Mutating a nanobody against a bacterial PqqD family protein

The site on this bacterial PqqD family protein posed a mixed chemical problem. It combined a strand with backbone groups available for hydrogen bonding, a hydrophobic surface between helices, and scattered acidic side chains that are costly to bury without a partner.

Target sequence: MTYLQQRQDCVTRQIGDETIIVPVRSHVADLEAIYTLNELGSLIWKLLDGHTNTHQIAATLCESYDVMYSEALQDVHAFLNALEAAGLIVHPTAQGA

Starting nanobody: QVQLQESGGGLVQAGGSLRLSCAASERLFRTSSMGWFRQAPGREREFLAQISISGKKTYYAESVKDRTTISRDNAKNTVYLEMNNLNADDTGIYFCAADKRMLRIIGEPYDYWGQGTQVTVSS

This is the structural model for those sequences.
Amino acid sequence: MTYLQQRQDCVTRQIGDETIIVPVRSHVADLEAIYTLNELGSLIWKLLDGHTNTHQIAATLCESYDVMYSEALQDVHAFLNALEAAGLIVHPTAQGA
Amino acid sequence: QVQLQESGGGLVQAGGSLRLSCAASERLFRTSSMGWFRQAPGREREFLAQISISGKKTYYAESVKDRTTISRDNAKNTVYLEMNNLNADDTGIYFCAADKRMLRIIGEPYDYWGQGTQVTVSS
Repeated sequence: MTYLQQRQDCVTRQIGDETIIVPVRSHVADLEAIYTLNELGSLIWKLLDGHTNTHQIAATLCESYDVMYSEALQDVHAFLNALEAAGLIVHPTAQGA
Repeated sequence: QVQLQESGGGLVQAGGSLRLSCAASERLFRTSSMGWFRQAPGREREFLAQISISGKKTYYAESVKDRTTISRDNAKNTVYLEMNNLNADDTGIYFCAADKRMLRIIGEPYDYWGQGTQVTVSS
């Protein structure tokens, strides 16, 4: 069971159904990339509160969009991996696993 | 297998209209924003229009906004571009594109591209 949380030092703005994310570093202002989330990414981003696992996220996508659960779960994993690689999410401190 | 296939190009008279179609595979279509681009000879590829996954939001380049419509038909896995009042500057190769990625860096190109269809506007 995997729980993920938005990095708190990002500036975000929702424009229509999409989201713009501007990462801000605490030590040095730099020329980090500016990110955009599409319609589905924006929905998932709002669910990343440290208390929602990937299966719950995939189920939510199936309620809102015409997608199969197995495809949704696969897409959620790929998206979360991309967010992690971009440094936009954190793992909450694990409770002994 | 071909993921995106444009059709509907060809010779069009100035002042006329075009309607382009882009057939996409079902798996790509269901979760992608769809877009149209064009490239005139000797120029960079230019964004024309984008339609959201749900079809509820459309975006247009300002230069063509007043005469262009993008739409999608989920039953046929097809996105369309209609453009009216054509002129010689509209001559070029028109590309269908799809972006399945939920996270992008602003300015990144789309993931999937068709081969393009030639549109030639005659006087």

All structures and effects described here were predicted by computation, and none was tested experimentally.

In the starting model, binder CDR3 ran along target residues I34 to N38 and set M102 and L103 against the hydrophobic surface. CDR2 hydrogen-bonded to target E39, and CDR1 rested on target L40. Each variant was made from, and compared with, the best design at the time, called the parent. All mutations were in the binder.

S52R/K100Q changed a CDR2 serine that grazed target E39 and a CDR3 lysine that formed a salt bridge with target D75. With these mutations, predicted affinity was roughly preserved, and the parent stayed. R52 paired with target D17 and E18, while Q100 lost the bridge and only brushed target N38. One electrostatic gain may have offset one loss.

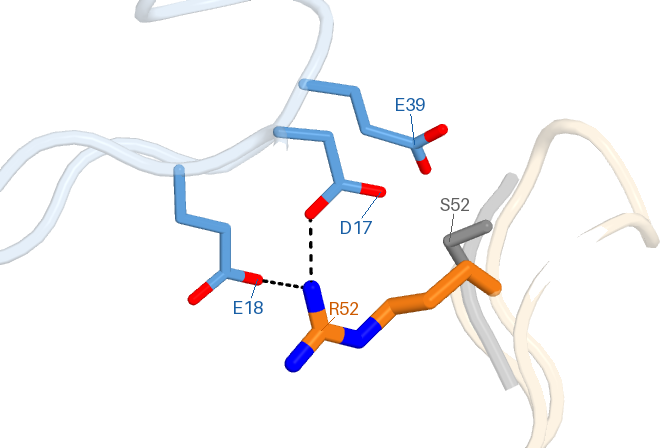
S52R beside target D17, E18 and E39, with the old side chain gray, the new one orange and target residues blue. Only one of the repeated predictions is pictured each time, with dashes for its possible hydrogen bonds; only those that persist from model to model count as bonds in the text.

R30T/I53K/R101G/I106L involved all three loops. R30 in CDR1 skimmed target D66, and I53 in CDR2 lay on target L40 with its backbone bonded to target E39. In CDR3, the R101 backbone bonded to target N38, and I106 met target I34 and T36. Computed affinity turned out far lower, and the variant was dropped. No reliable complex emerged, so contacts could not explain the loss. A charge beside target L40 or a floppier CDR3 could have contributed.

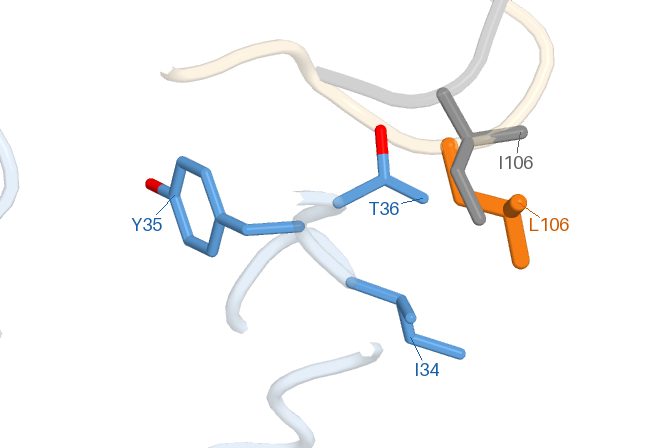
I106L with target I34, Y35 and T36.

R30N/S52T/Y59F/K100F replaced two residues in marginal contact with target D66 and E39, a CDR2 tyrosine with no lasting contact, and the lysine paired with target D75. The predicted verdict was an impaired binder, which was not kept. N30 bonded to the backbone of target D66, T52 stayed peripheral, F59 remained out of contact, and F100 merely grazed target N38 and D75. Losing the salt bridge with no new one elsewhere was a plausible cause.

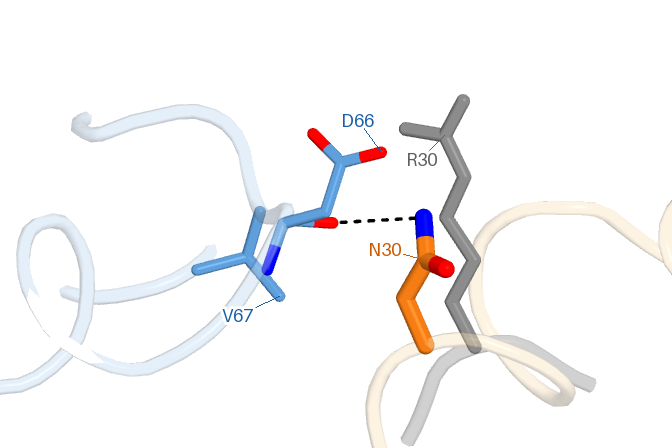
R30N with target D66 and V67.

K100H/M102Y altered the same lysine and the CDR3 methionine nestled among target N38, L40, G41, I44, D75 and F79. Versus the parent, this was predicted to be the weaker binder, and it was set aside. Y102 kept the backbone bond to target N38 and most of the packing, and added a hydrogen bond to target D75, which H100 scarcely reached. The new bond apparently did not repay the lost ion pair, though the rigid ring may also have fitted less well.

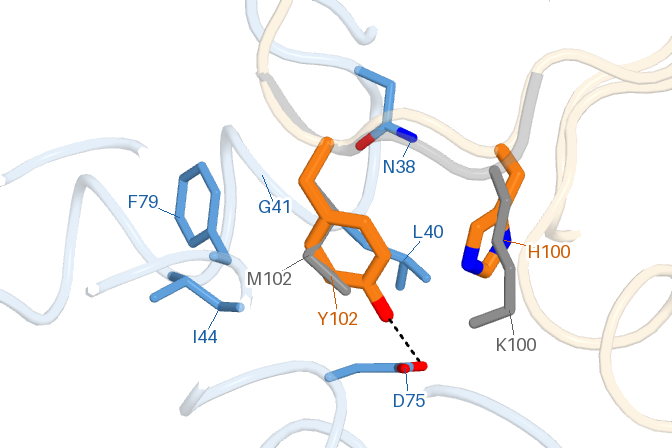
M102Y and K100H among target N38, L40, I44, D75 and F79.

I53R/K57F/L103Y/R104L changed I53 on target L40, K57 in CDR2 at the edge of target G16 and D17, and two CDR3 residues. L103 sat among target Y35, L37, F79, A82 and L83, while R104 paired backbones with target T36. Modelled binding was sharply down, so the parent stood. The variant could not be placed with confidence. Putting larger, more polar groups at two hydrophobic contacts was a likely liability.

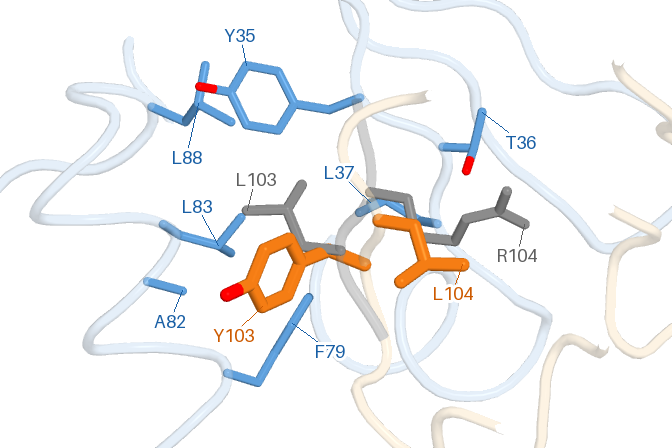
L103Y and R104L with target Y35, T36, L37, F79, A82 and L83.

R30H/Q50N/L103Y/I105V combined that tyrosine with changes to R30 near target D66, Q50 in CDR2 just touching target E18, and I105 in CDR3 against target A33 and Y35. The set was predicted to be highly detrimental to binding and was discarded. Again there was no dependable pose. Suspicion fell on the shared L103Y, whose phenol may be too bulky for the leucine's space, but neither variant isolated it.

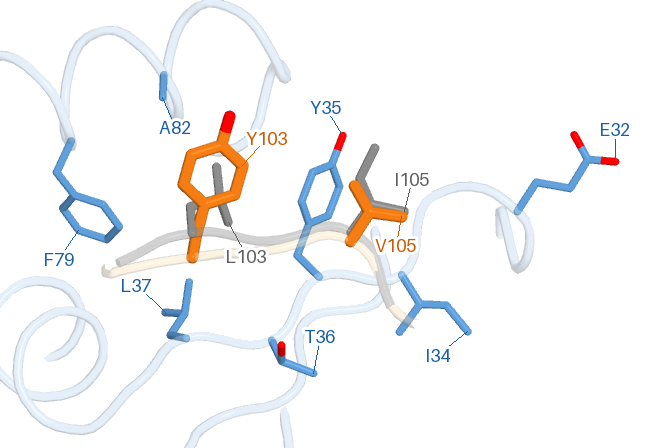
L103Y and I105V with target I34, Y35, L37, F79 and A82.

R30K/R104K exchanged arginine for lysine at the faint contact with target D66 and at the backbone pairing with target T36. With these mutations, predicted affinity climbed, and the variant became the parent. K30 now lay against target D66 and formed a salt bridge, while K104 kept the backbone bond. The new ion pair was the likelier source of the gain, though the two mutations were not separated.

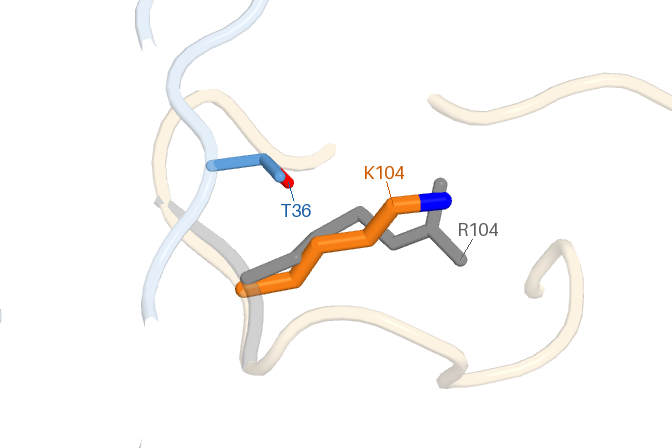
R104K with target T36.

S52R/I105V changed the serine that now brushed target D17 and E39 and the isoleucine on target A33 and Y35. Computed affinity turned out essentially unchanged, and neither mutation was carried forward. R52 again bridged to target D17 and E18, and V105 kept both neighbours, but binder K57 lost its contact with target D17. The two basic residues may have competed for one acidic patch.

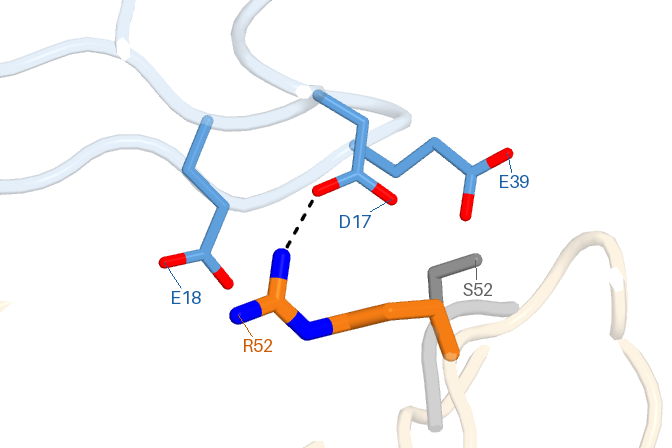
S52R with target D17, E18 and E39.

S52T/K56R/K57R/I105L made four conservative exchanges. In CDR2, S52 lay loosely by target D17 and E39, K56 skimmed target D17, and K57 rested on it. I105 met target A33 and Y35. The predicted verdict was an improved binder, which became the parent. T52 hydrogen-bonded to target E39, R56 formed a salt bridge with target D17, R57 shifted onto target G16, and L105 kept the isoleucine's partners. Better polar pairing across CDR2 probably helped. T52 had not made this bond earlier, so its effect seemed to depend on context.

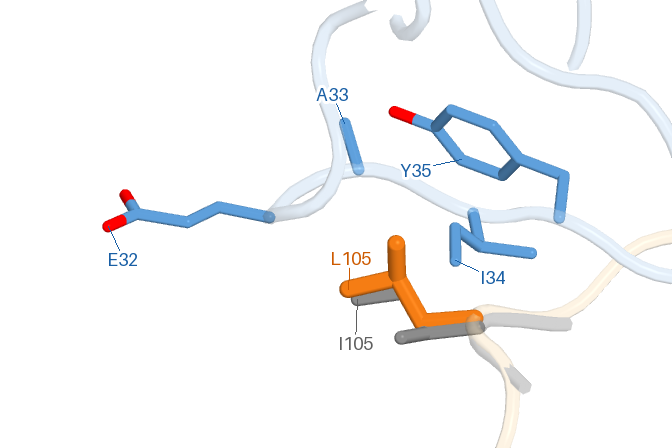
I105L with target E32, A33, I34 and Y35.

I53F/D99N enlarged the isoleucine now seated against target E39, L40 and Y65, and neutralized a CDR3 aspartate that hardly reached target N38. Versus the parent, this was predicted to be much the weaker binder, and it was rejected. Both positions kept their contacts, and binder R57 gained one with target D17. However, CDR1 lost the R27 salt bridge to target E71, the K30 contact with target D66 and the T31 contact with target L40. The larger ring or the altered charge may have displaced that loop.

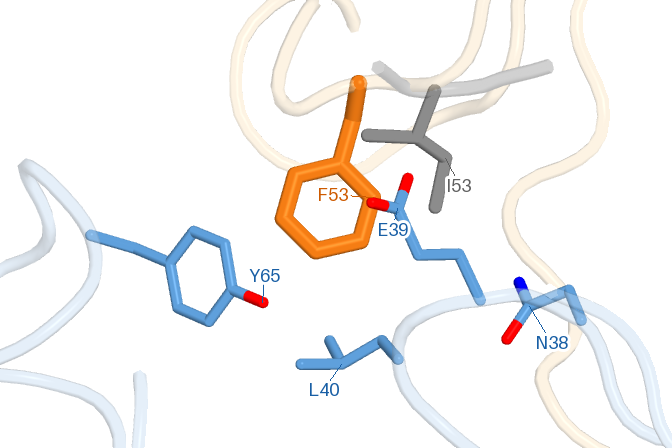
I53F with target N38, E39, L40 and Y65.

T31S/I53P changed a CDR1 and a CDR2 residue that both leaned on target L40, the latter also bonding through its backbone to target E39. Modelled binding was far down, and the parent was retained. S31 only grazed target D75, and P53 only grazed target L40. Binder T52 and the S54 backbone lost their bonds to target E39, and R56 lost its bridge to target D17. Proline has no amide hydrogen and restricts the backbone, which probably disrupted CDR2.

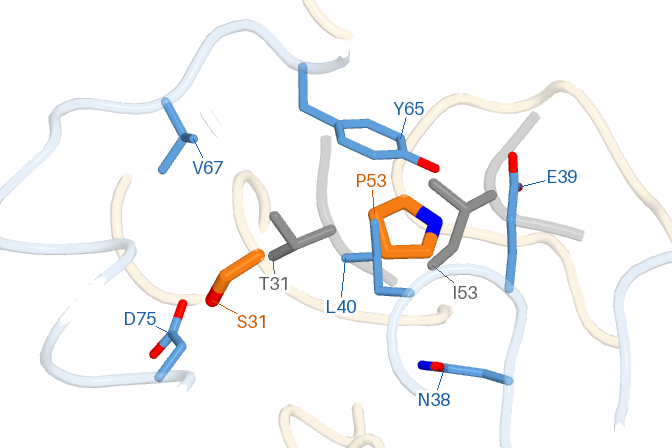
I53P and T31S with target E39, L40, Y65 and D75.

I53M/L103G gave position 53 an unbranched side chain at target L40 and Y65, and removed the leucine side chain lying among target Y35, L37 and F79. The pair was predicted to be severely detrimental to binding and was dropped. No trustworthy pose was available to inspect. Glycine would presumably leave the hydrophobic surface uncovered and loosen CDR3, although the share due to M53 was unknown.

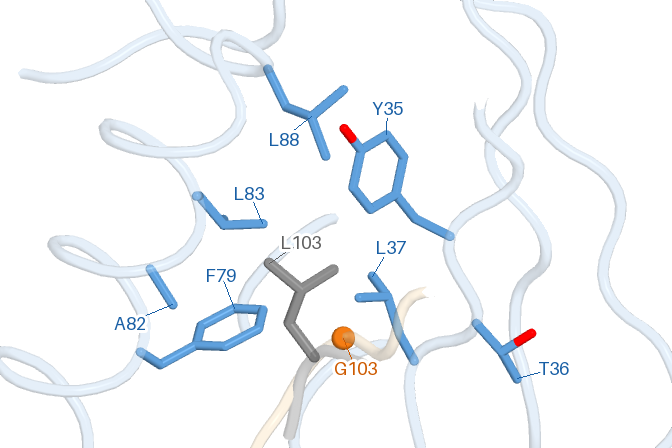
L103G with target Y35, L37, F79, A82 and L83.

R57Y/R101M/K104P/L105W replaced the arginine on target G16, two residues whose backbones bonded to target N38 and T36, and the leucine on target A33 and Y35. With these mutations, predicted affinity fell steeply, and the parent stayed. The binding geometry was uncertain. Proline may have broken the strand pairing, and the set also removed three positive charges near an acidic site.

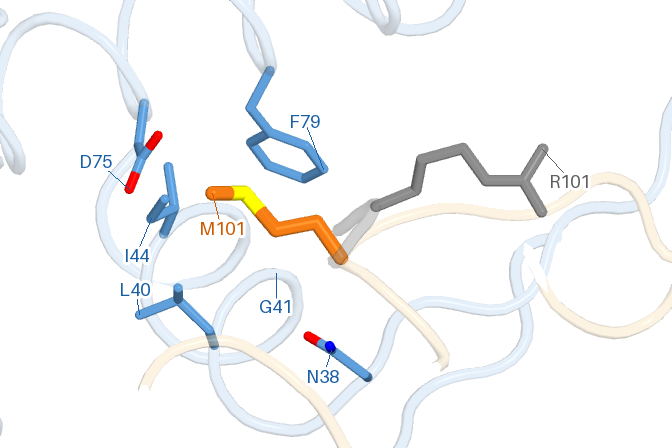
R101M with target N38, L40, D75 and F79.

I53P/R56K/R57K/K104R put proline at the backbone contact with target E39 and restored the starting residues at positions touching target D17, G16 and T36. Computed affinity turned out much lower, and the variant was not kept. P53 still touched target E39 and L40 but lost the hydrogen bond, K56 made no steady contact, K57 skimmed target D17, and R104 held its backbone bond. Binder Q50 gained a bond to target E18, while R27 and K30 lost contacts with target E71 and D66. Both the proline and the reversal of earlier changes may have contributed.

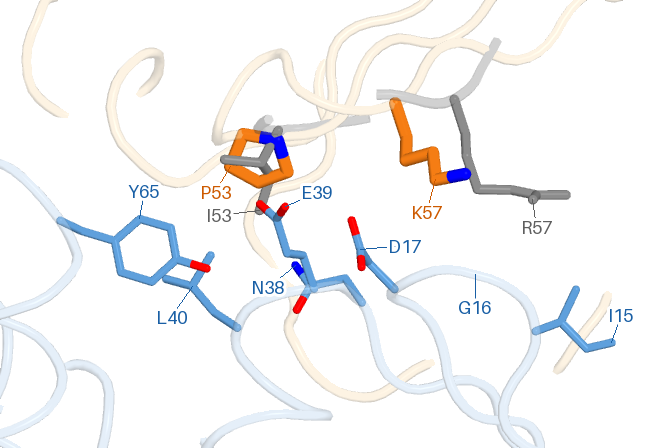
I53P and R57K with target G16, D17, E39, L40 and Y65.

R57M/M102R changed the arginine on target G16 and the methionine lodged against target L40, G41, I44 and F79. The predicted verdict was a greatly impaired binder, leaving the parent in place. No convincing complex was obtained. Burying a charge among these nonpolar residues was probably too costly, even with target D75 nearby.

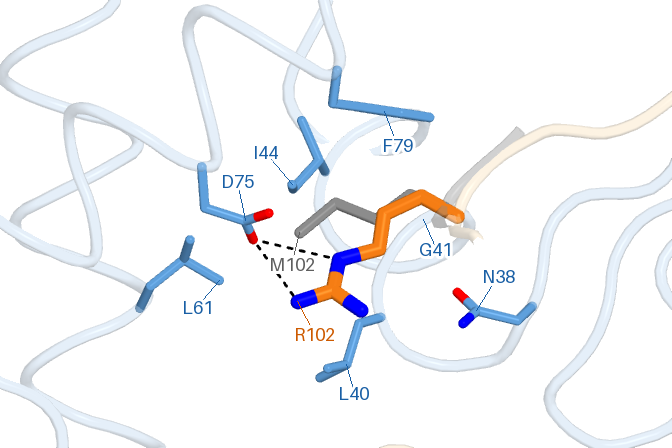
M102R with target L40, G41, I44, D75 and F79.

K100R/I106L changed the lysine paired with target D75 and the isoleucine that lay on target I34 and T36, sharing a backbone bond with the former. Versus the parent, this was predicted to be the stronger binder, and it became the new parent. R100 kept the salt bridge and L106 kept the same partners, so the contacts did not explain the gain. Arginine may meet the carboxylate with better geometry, or leucine may fit the strand more closely.

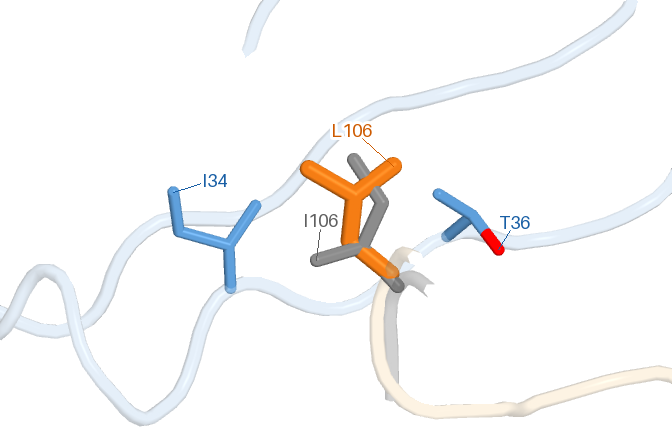
I106L with target I34 and T36.

That variant was the best overall. It carried R30K/S52T/K56R/K57R/K100R/R104K/I105L/I106L, had a confidently modelled interface, and was predicted to bind far better than the starting nanobody.

Final sequence: QVQLQESGGGLVQAGGSLRLSCAASERLFKTSSMGWFRQAPGREREFLAQITISGRRTYYAESVKDRTTISRDNAKNTVYLEMNNLNADDTGIYFCAADRRMLKLLGEPYDYWGQGTQVTVSS

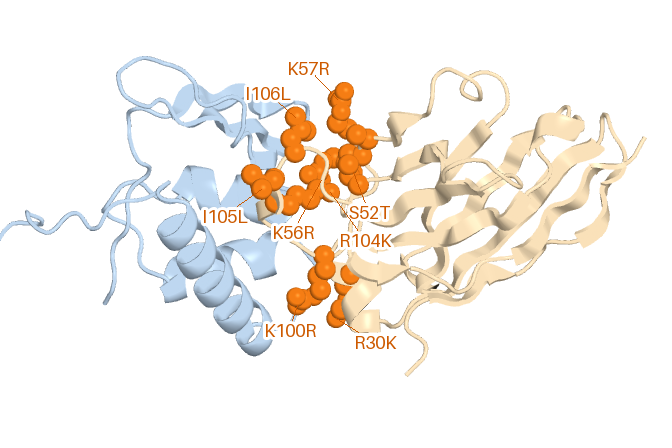
The final complex, with the target pale blue, the binder pale orange and side chains that differ from the start as orange spheres.

The predictions favored a CDR3 whose backbone at positions 102, 104 and 106 paired with target N38, T36 and I34, with M102 and L103 covering the hydrophobic surface around target F79. Aliphatic side chains suited binder positions 105 and 106, both leucine in the best design. In CDR2, they favored T52, I53 and S54 hydrogen-bonding to target E39, with the isoleucine seated on target L40 and Y65. Around this core they favored basic binder residues facing target acids: R27 at E71, K30 at D66, R56 at D17 and R100 at D75. Every predicted gain came from a set of conservative exchanges, whereas variants with extra salt bridges from R52 only broke even.

The predictions disfavored variants with proline at binder position 53 or 104, any other tested replacement of I53, tyrosine or arginine at 102, tyrosine or glycine at 103, or an uncompensated loss of charge at 100. Because mutations always came in groups, these preferences for single positions remain inferences.